# A nanobody interface on a Rieske protein

## The site

A protein surface made of strands and loops poses a mixed chemical problem. Its exposed backbone groups and charged side chains give up water only at a cost, so a binder must offer them new partners while also fitting the nonpolar groups that lie among them. The site considered here, on a Rieske (2Fe-2S) protein from Streptomycetaceae, was of this kind, and the binder was a nanobody (VHH). All structures and effects on binding described here were computed, and none was measured.

Target sequence: MTDPQWARVAELAEFGRRGKKLVTVGSERIALFAHGGEVFAFQDACVHKDRPLSRGTLLNGRVVCPGHQWAFDLRTGQAEDRAECQPTYPVRVEDGQVWVLVRQPAASASASSASAAPSALPAADLVQE

Starting nanobody: EVQLQESGGGLVQAGGSLRLSCAASGRTSNIKIVGWFRQAPGKEREFVAEISWHGDRTYYADSVKGRFTISRDNAKNTVYLQMNSLKPEDTAVYYCAAFATGIGGGEYWGQGTQVTVSS

Backbone model:
């Protein structure tokens, strides 16, 4: 397990009206949600059945998984009416840039996936909707 | 802003145990991860363990797996590091760090607590 490091994953201006993006940092697939002037980051694979939260719905402060409609609190990741908690990542927004705390070096991660993303951002290894 | 207060360090013989505490106060609702780091004299600070502020996800450095356990008490906003089977190599200042979400959010660090493991 490597030390956690901040990785720049997106510009805030990239969030469209849907307010969600999928980004990849190394092997980590991270669903980003913009809501109320803030950005929240979740493990993309739902803890229930690994369905992609980046394809889910924001509803009433919850992220609703597209598979079996488990709802996760946007701020905490806590599954509604269940013991499970979806993993979240710390997010820092600074100078219009979105940073997520991950355990892999950002330089390593961006080298491995920059060529595969058709709409990749110049600063990080990102996958957009 | 988040404030962190470590406690529980001290002198212990090799093979012994200590329990460190990290009490968080201030804007704790934005915290996502709390971790323990350590720094021995003349060495760079290194990751020890972390726990999610919500849920029970934990991660450990390979050097401490099986010996150290990180845990959380939600009612007290406190994270613990139980250190068993201590070795002289574990001697360091141990720091608690909180990593939070928000505009301008980031890292918050405690002042550290000394752990000394004697042969």
């Amino acid at each position: 397990m490597t030390d956690p490091q901040w990785a720049r994953v997106a510009e805030l201006a990239e969030f469209g009206r849907r307010g969600k993006k999928l980004v990849t940092v190394g092997s980590e697939r991270i669903a980003l949600f913009a809501h109320g002037g803030e950005v929240f980051a979740f493990q993309d694979a739902c803890v229930h059945k690994d369905r992609p939260l980046s394809r889910g719905t924001l509803l009433n402060g919850r992220v609703v998984c597209p598979g079996h409609q488990w709802a996760f609190d946007l701020r905490t990741g806590q599954a509604e009416d269940r013991a499970e908690c979806q993993p979240t990542y710390p997010v820092r927004v600074e100078d219009g840039q979105v940073w997520v705390l991950v355990r892999q070096p950002a330089a390593s991660a961006s080298a491995s996936s920059a060529s595969a993303a058709p709409s990749a951002l110049p600063a990080a290894d990102l996958v957009q909707e | 802003e988040v404030q962190l207060q470590e406690s529980g360090g001290g002198l212990v013989q090799a093979g012994g145990s200590l329990r460190l505490s990290c009490a968080a106060s201030g804007r704790t609702s934005n915290i996502k991860i709390v971790g323990w780091f350590r720094q021995a004299p003349g060495k760079e600070r290194e990751f020890v363990a972390e726990i999610s502020w919500h849920g029970d996800r934990t991660y450990y450095a390979d050097s401490v797996k099986g010996r150290f356990t990180i845990s959380r008490d939600n009612a007290k906003n406190t994270v613990y590091l139980q250190m068993n089977s201590l070795k002289p190599e574990d001697t360091a200042v141990y720091y608690c760090a909180a990593f939070a979400t928000g505009i301008g959010g980031g890292e918050y660090w405690g002042q550290g607590t000394q752990v000394t493991v004697s042969s």

Residues are numbered sequentially along each chain, without an antibody numbering scheme. The starting design met the target with its three binding loops, CDR1, CDR2 and CDR3, and with part of its framework. Each mutant was made from, and compared with, the best design up to that point, called the incumbent.

## The large side chains of CDR2 and CDR3

Modelling suggested that H54S+F99I greatly loosened binding relative to the starting design. In the incumbent, H54 of CDR2 rested against target T76, and F99 of CDR3 covered a nonpolar patch formed by target P90 and L101. The mutant could not be placed reliably on the target, so its contacts were unknown. Both edits removed a flat ring, and lost packing at either site could have been responsible.

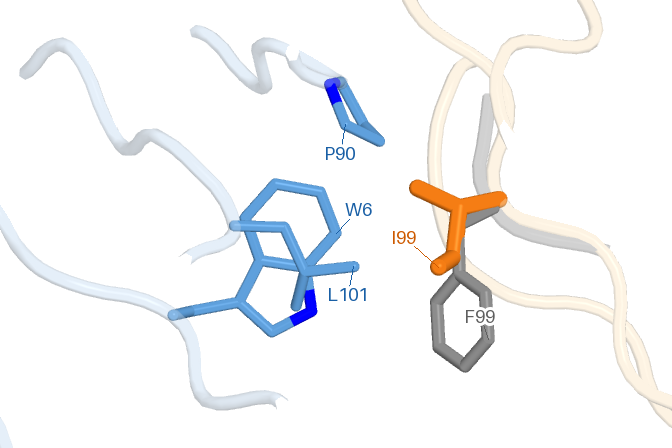
F99I laid onto the incumbent's pose, with the old side chain gray, the new one orange, and target W6, P90 and L101 blue. The close-ups each come from a single predicted structure, whose polar contacts are dashed; the text goes by what most predictions agree on, which may be fewer bonds.

Introduced into CDR2, E50Y+Y59W gave a predicted affinity that was severely compromised. Both original residues converged on target R103: binder E50 lay against it and formed a salt bridge, while binder Y59 packed and hydrogen-bonded with it and also touched target M1. No dependable complex emerged for the mutant. Removing the negative charge and enlarging both side chains probably spoiled the setting of the arginine, although the two edits could not be judged separately.

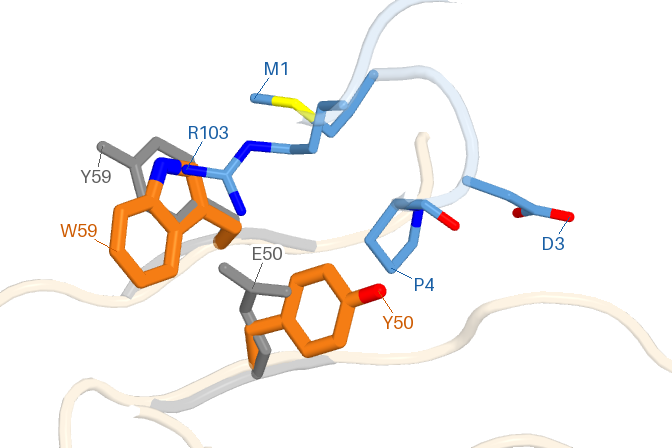
E50Y+Y59W superimposed on the incumbent's pose, beside target M1, D3, P4 and R103.

In CDR3, F99Q+G104L was a large setback for predicted binding. Glutamine put a polar amide where the phenyl ring had met target P90 and L101. Leucine replaced a glycine whose backbone had hydrogen-bonded to that of target V93. The mutant found no convincing binding mode, which could reflect poorer nonpolar contact, a crowded backbone pairing, or both.

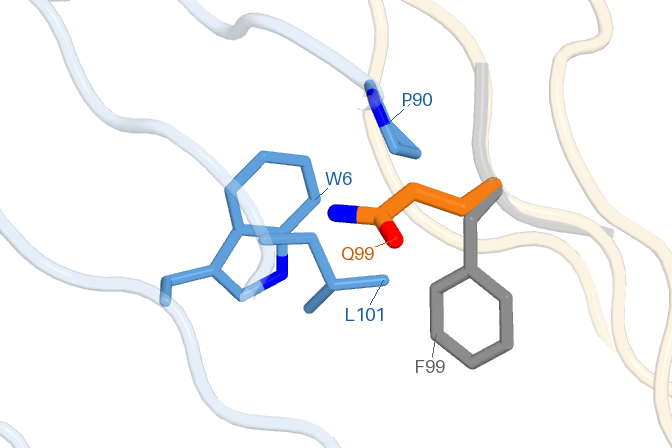
F99Q in the incumbent's pose, with target W6, P90 and L101.

The calculations indicated that F99G+G106F, also in CDR3, bound far more weakly than the incumbent. The pair stripped the ring from the contact with target P90 and L101 and installed one at binder position 106, where glycine had only grazed target W6 and R92. No reliable placement resulted. An aromatic group elsewhere in the loop apparently could not stand in for the original, and the starting design remained the incumbent.

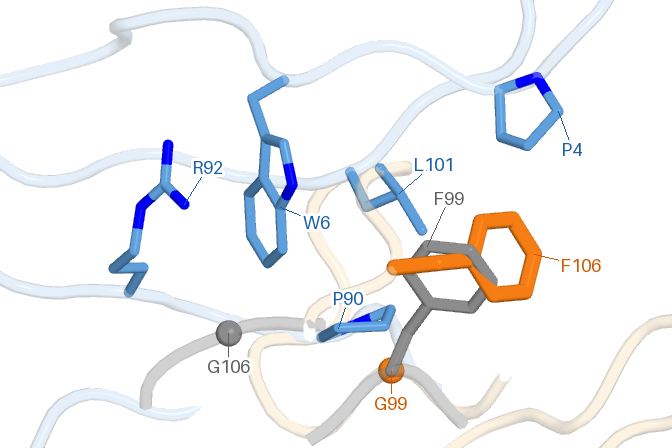
F99G+G106F laid onto the incumbent's pose, among target P4, W6, P90, R92 and L101.

## The contacts around the target's arginines

With E50D+I103N, predicted affinity improved. The shorter D50 in CDR2 kept the salt bridge to target R103 but no longer packed against it, suggesting that the charge mattered more than the extra methylene. In CDR3, I103 had scarcely reached target G37 and V93, whereas N103 hydrogen-bonded through its own backbone to target E38. A bond from the backbone of framework F47 to target D3 was lost. The gain could not be assigned to either edit, and both were carried forward.

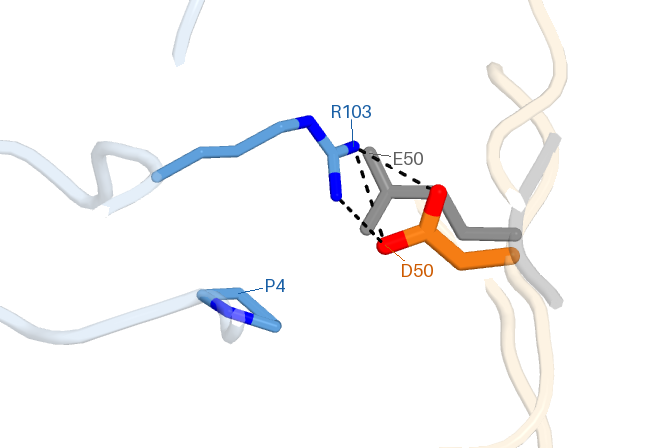
E50D shown with target P4 and R103.

H54Y+G106T was a further improvement for modelled binding and became the incumbent. Tyrosine in CDR2 leaned on target T76 as histidine had. In CDR3, threonine turned a glancing approach into packing against target W6 and R92, with a hydrogen bond to the latter. The nanobody also shifted on the surface: its G102 gained a backbone pairing with target V93, its N103 bonded to the backbone of target G37, and its E107 formed a salt bridge with target R92. A small side chain bearing both a methyl and a hydroxyl plausibly suited the space between a tryptophan and an arginine, but the benefit belonged to the two edits together.

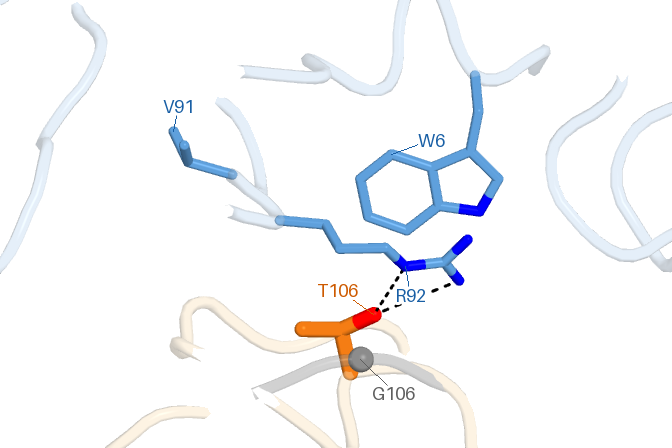
G106T shown with target W6, V91 and R92.

Against this incumbent, K32T+D50N was predicted to loosen binding sharply. K32 of CDR1 had hydrogen-bonded to the backbone of target R75 and lain against target P90, while D50 of CDR2 had paired with target R103. The mutant had no trustworthy pose. Asparagine resembles aspartate in shape but cannot form a salt bridge, which made the lost charge a reasonable suspect, though the branched threonine may also have fitted poorly.

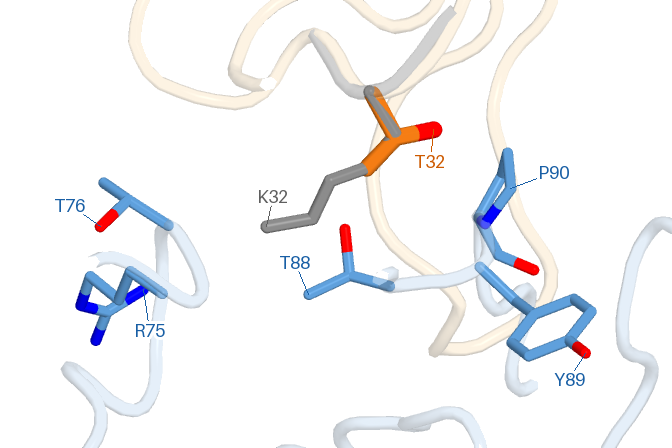
K32T superimposed on the incumbent's pose, near target R75, T76, T88, Y89 and P90.

## The rim of CDR1 and the backbone of CDR3

The single edit S29F gave a computed affinity that was essentially conserved. Neither serine nor phenylalanine at this CDR1 position made lasting contact with the target, so the added nonpolar surface presumably had nothing to bury itself against. The edit was not retained.

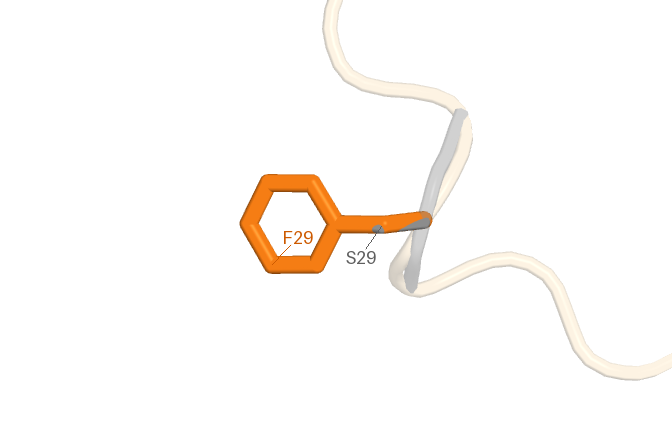
S29F, with no target residue close enough to be drawn.

Introduced into CDR3, A100G+G102L was a major setback for predicted binding. Binder G102 had paired its backbone with those of target V91 and V93, and L102 lost that pairing and merely brushed target E38. G100 formed a backbone hydrogen bond with target V91, where alanine had only skimmed target W6, P90 and V91. Elsewhere, binder T106 came away from target W6, while binder Y59 gained contact with target M1. The likeliest reading was that a side chain at position 102 kept the loop from lying close to the target strand, although added flexibility at position 100 may have contributed.

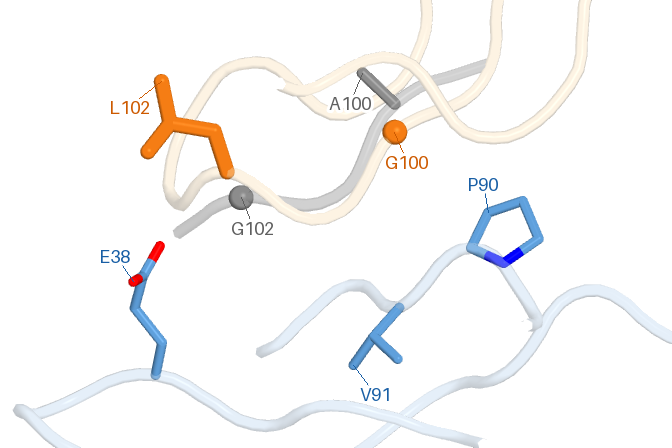
A100G+G102L shown with target E38, P90 and V91.

The model suggested that T101M+G102A, in the same stretch of CDR3, weakened binding greatly. Methionine lacks the hydroxyl through which binder T101 had bonded to the backbone of target V91, and alanine added a methyl group where glycine had paired with target V91 and V93. The resulting complex was too uncertain for its contacts to be read. Either edit could have disturbed the close approach of the two chains.

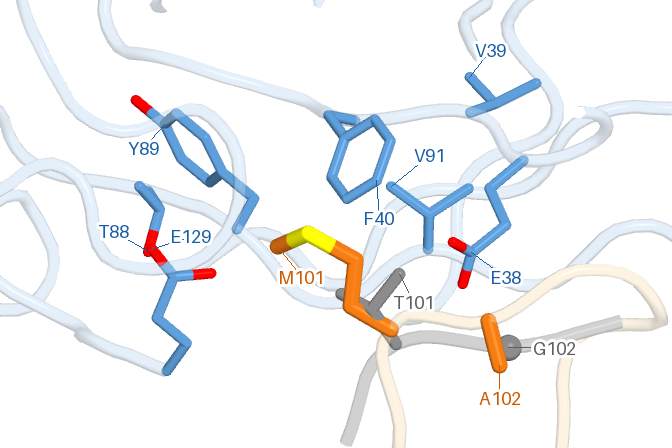
T101M+G102A shown with target residues including E38, V39, F40, T88, Y89 and V91.

## The side chains flanking the strand contact

K32M+Y54S, spanning CDR1 and CDR2, left the predicted affinity badly compromised. Methionine kept a long aliphatic chain that might have met target P90, but it could not reproduce the lysine's hydrogen bond to the backbone of target R75. Serine removed the ring that had covered target T76. No settled pose was obtained, as with the earlier serine at binder position 54, but on both occasions a second edit clouded the cause.

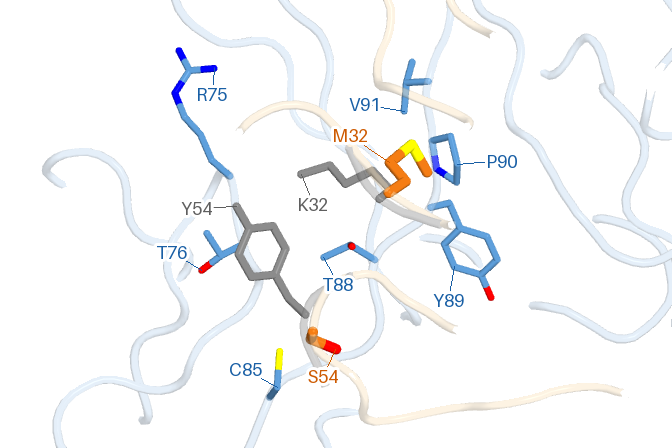
K32M+Y54S laid onto the incumbent's pose, with target residues including R75, T76, Y89 and P90.

Y54H+F99Y was a severe setback for computed binding, and the mutant could not be positioned with confidence. The CDR2 edit restored a histidine that had packed against target T76 in earlier designs, so suspicion fell more on the CDR3 edit. Tyrosine differs from phenylalanine by one hydroxyl, which may have been costly to accommodate beside target P90 and L101. This remained an inference, because F99Y was never examined alone.

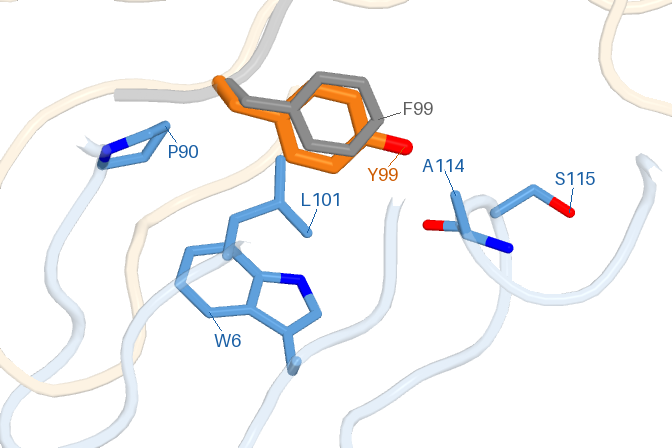
F99Y in the incumbent's pose, with target residues including W6, P90 and L101.

Modelling indicated that Y59H+N103S bound much more loosely than the incumbent. Y59 of CDR2 had lain against target R103, and N103 of CDR3 had bonded to the backbone of target G37. The mutant gave no credible complex to inspect. Histidine offers an arginine a smaller ring, and serine has a shorter reach than asparagine, so either contact might have failed.

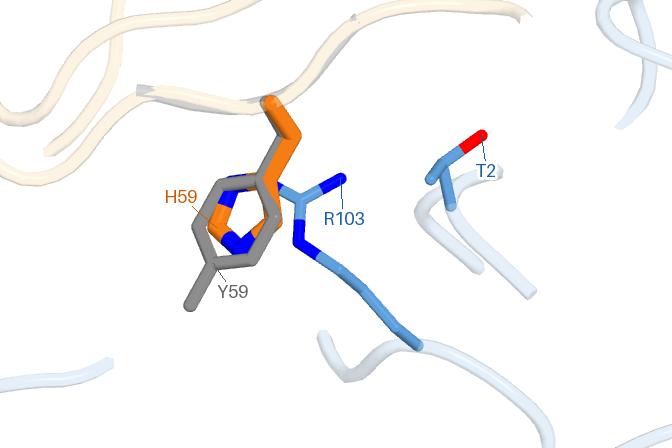
Y59H superimposed on the incumbent's pose, beside target T2 and R103.

Introduced into CDR2, D50N+Y59R gave a far poorer predicted affinity and no well-defined binding mode. The edits removed both the carboxylate that had paired with target R103 and the ring that had flanked it, and they placed a positive charge nearby. Electrostatic repulsion was a plausible addition to the lost contacts. The incumbent still carried only E50D+I103N and H54Y+G106T.

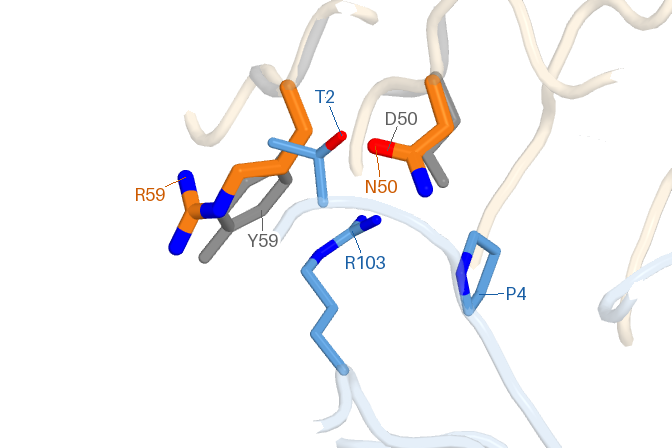
D50N+Y59R laid onto the incumbent's pose, with target T2, P4 and R103.

## The CDR3 loop and the contact face of CDR1

G105P was an improvement for predicted binding and was carried forward. Neither glycine nor proline at this CDR3 position touched the target consistently, so the contacts did not explain the result. Proline restricts the backbone and may have held the loop nearer its bound shape.

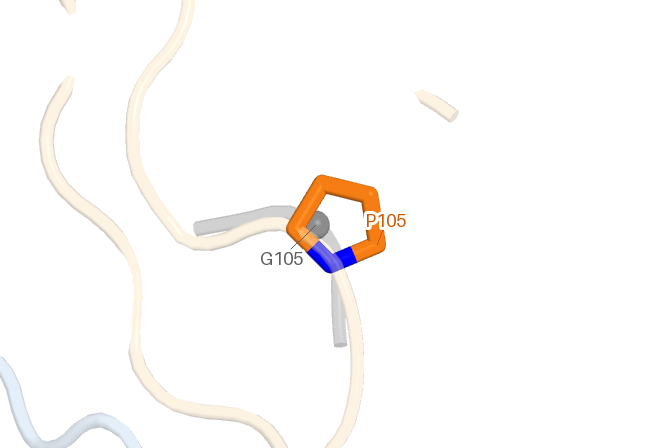
G105P, with no target residue near enough to appear.

The modelled complex suggested that K32N+I33L, in CDR1, tightened binding relative to the proline-bearing incumbent, and both edits were kept. Binder K32 had bonded to the backbone of target R75 and by this stage packed against target Y89 and P90. N32 preserved the packing and hydrogen-bonded to target T88 instead. Binder I33 had rested on target P90, whereas L33 made only faint contact with target P90 and L101. Lysine was therefore dispensable, and a shorter amide could find another partner, although the share of each edit was unresolved.

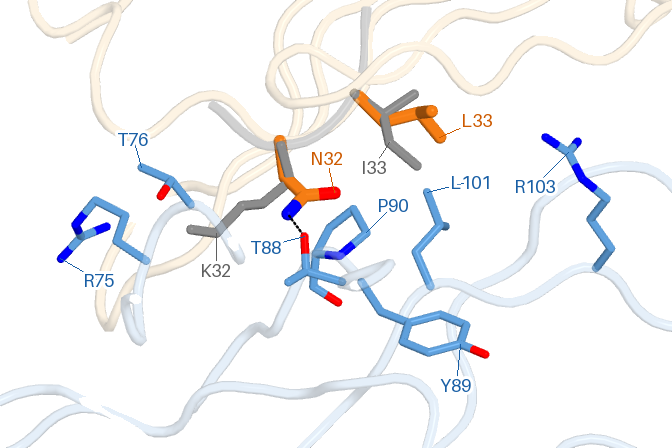
K32N+I33L shown with target R75, T76, T88, Y89, P90, L101 and R103.

## The interface as a whole

The best design combined K32N+I33L+E50D+H54Y+I103N+G105P+G106T. It was predicted to bind far better than the starting nanobody, and its interface was modelled with confidence.

Final nanobody: EVQLQESGGGLVQAGGSLRLSCAASGRTSNINLVGWFRQAPGKEREFVADISWYGDRTYYADSVKGRFTISRDNAKNTVYLQMNSLKPEDTAVYYCAAFATGNGPTEYWGQGTQVTVSS

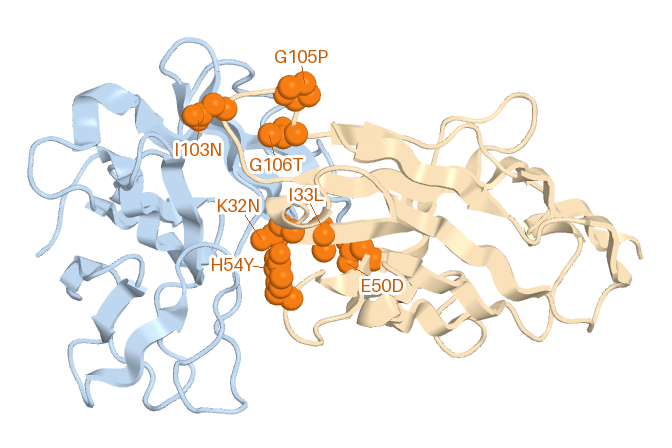
The whole final complex, with the target pale blue, the binder pale orange, and the side chains that differ from the start as orange spheres.

The predictions favored a CDR3 that lay close along the target strand from V91 to V93. Binder G102 supplied the backbone pairing, T101 bonded to the backbone of target V91 and packed against target F40, and N103 reached the backbone of target G37. On one side, binder F99 covered target P90 and L101 with an unsubstituted ring. On the other, the small side chain of binder T106 met target W6 and R92, and binder E107 hydrogen-bonded to that tryptophan. Proline was preferred to glycine at binder position 105, the only gain traced to a single edit.

Around this core, the predictions favored an acid at binder position 50 and tyrosine at 59 to hold target R103, a ring at 54 against target T76, and at 32 a side chain able both to hydrogen-bond and to pack against target Y89 and P90. In the final model, binder N30 also bonded to target R75, binder R57 lay against target P87, and framework F47 met target D3 and P4.

The predictions disfavored every mutant that replaced binder F99 or Y59, removed the charge at position 50, gave G102 a side chain, or reduced position 54 to serine. Each of these changes came with a second edit, so the case for avoiding them rested on their recurrence among the weakest modelled binders.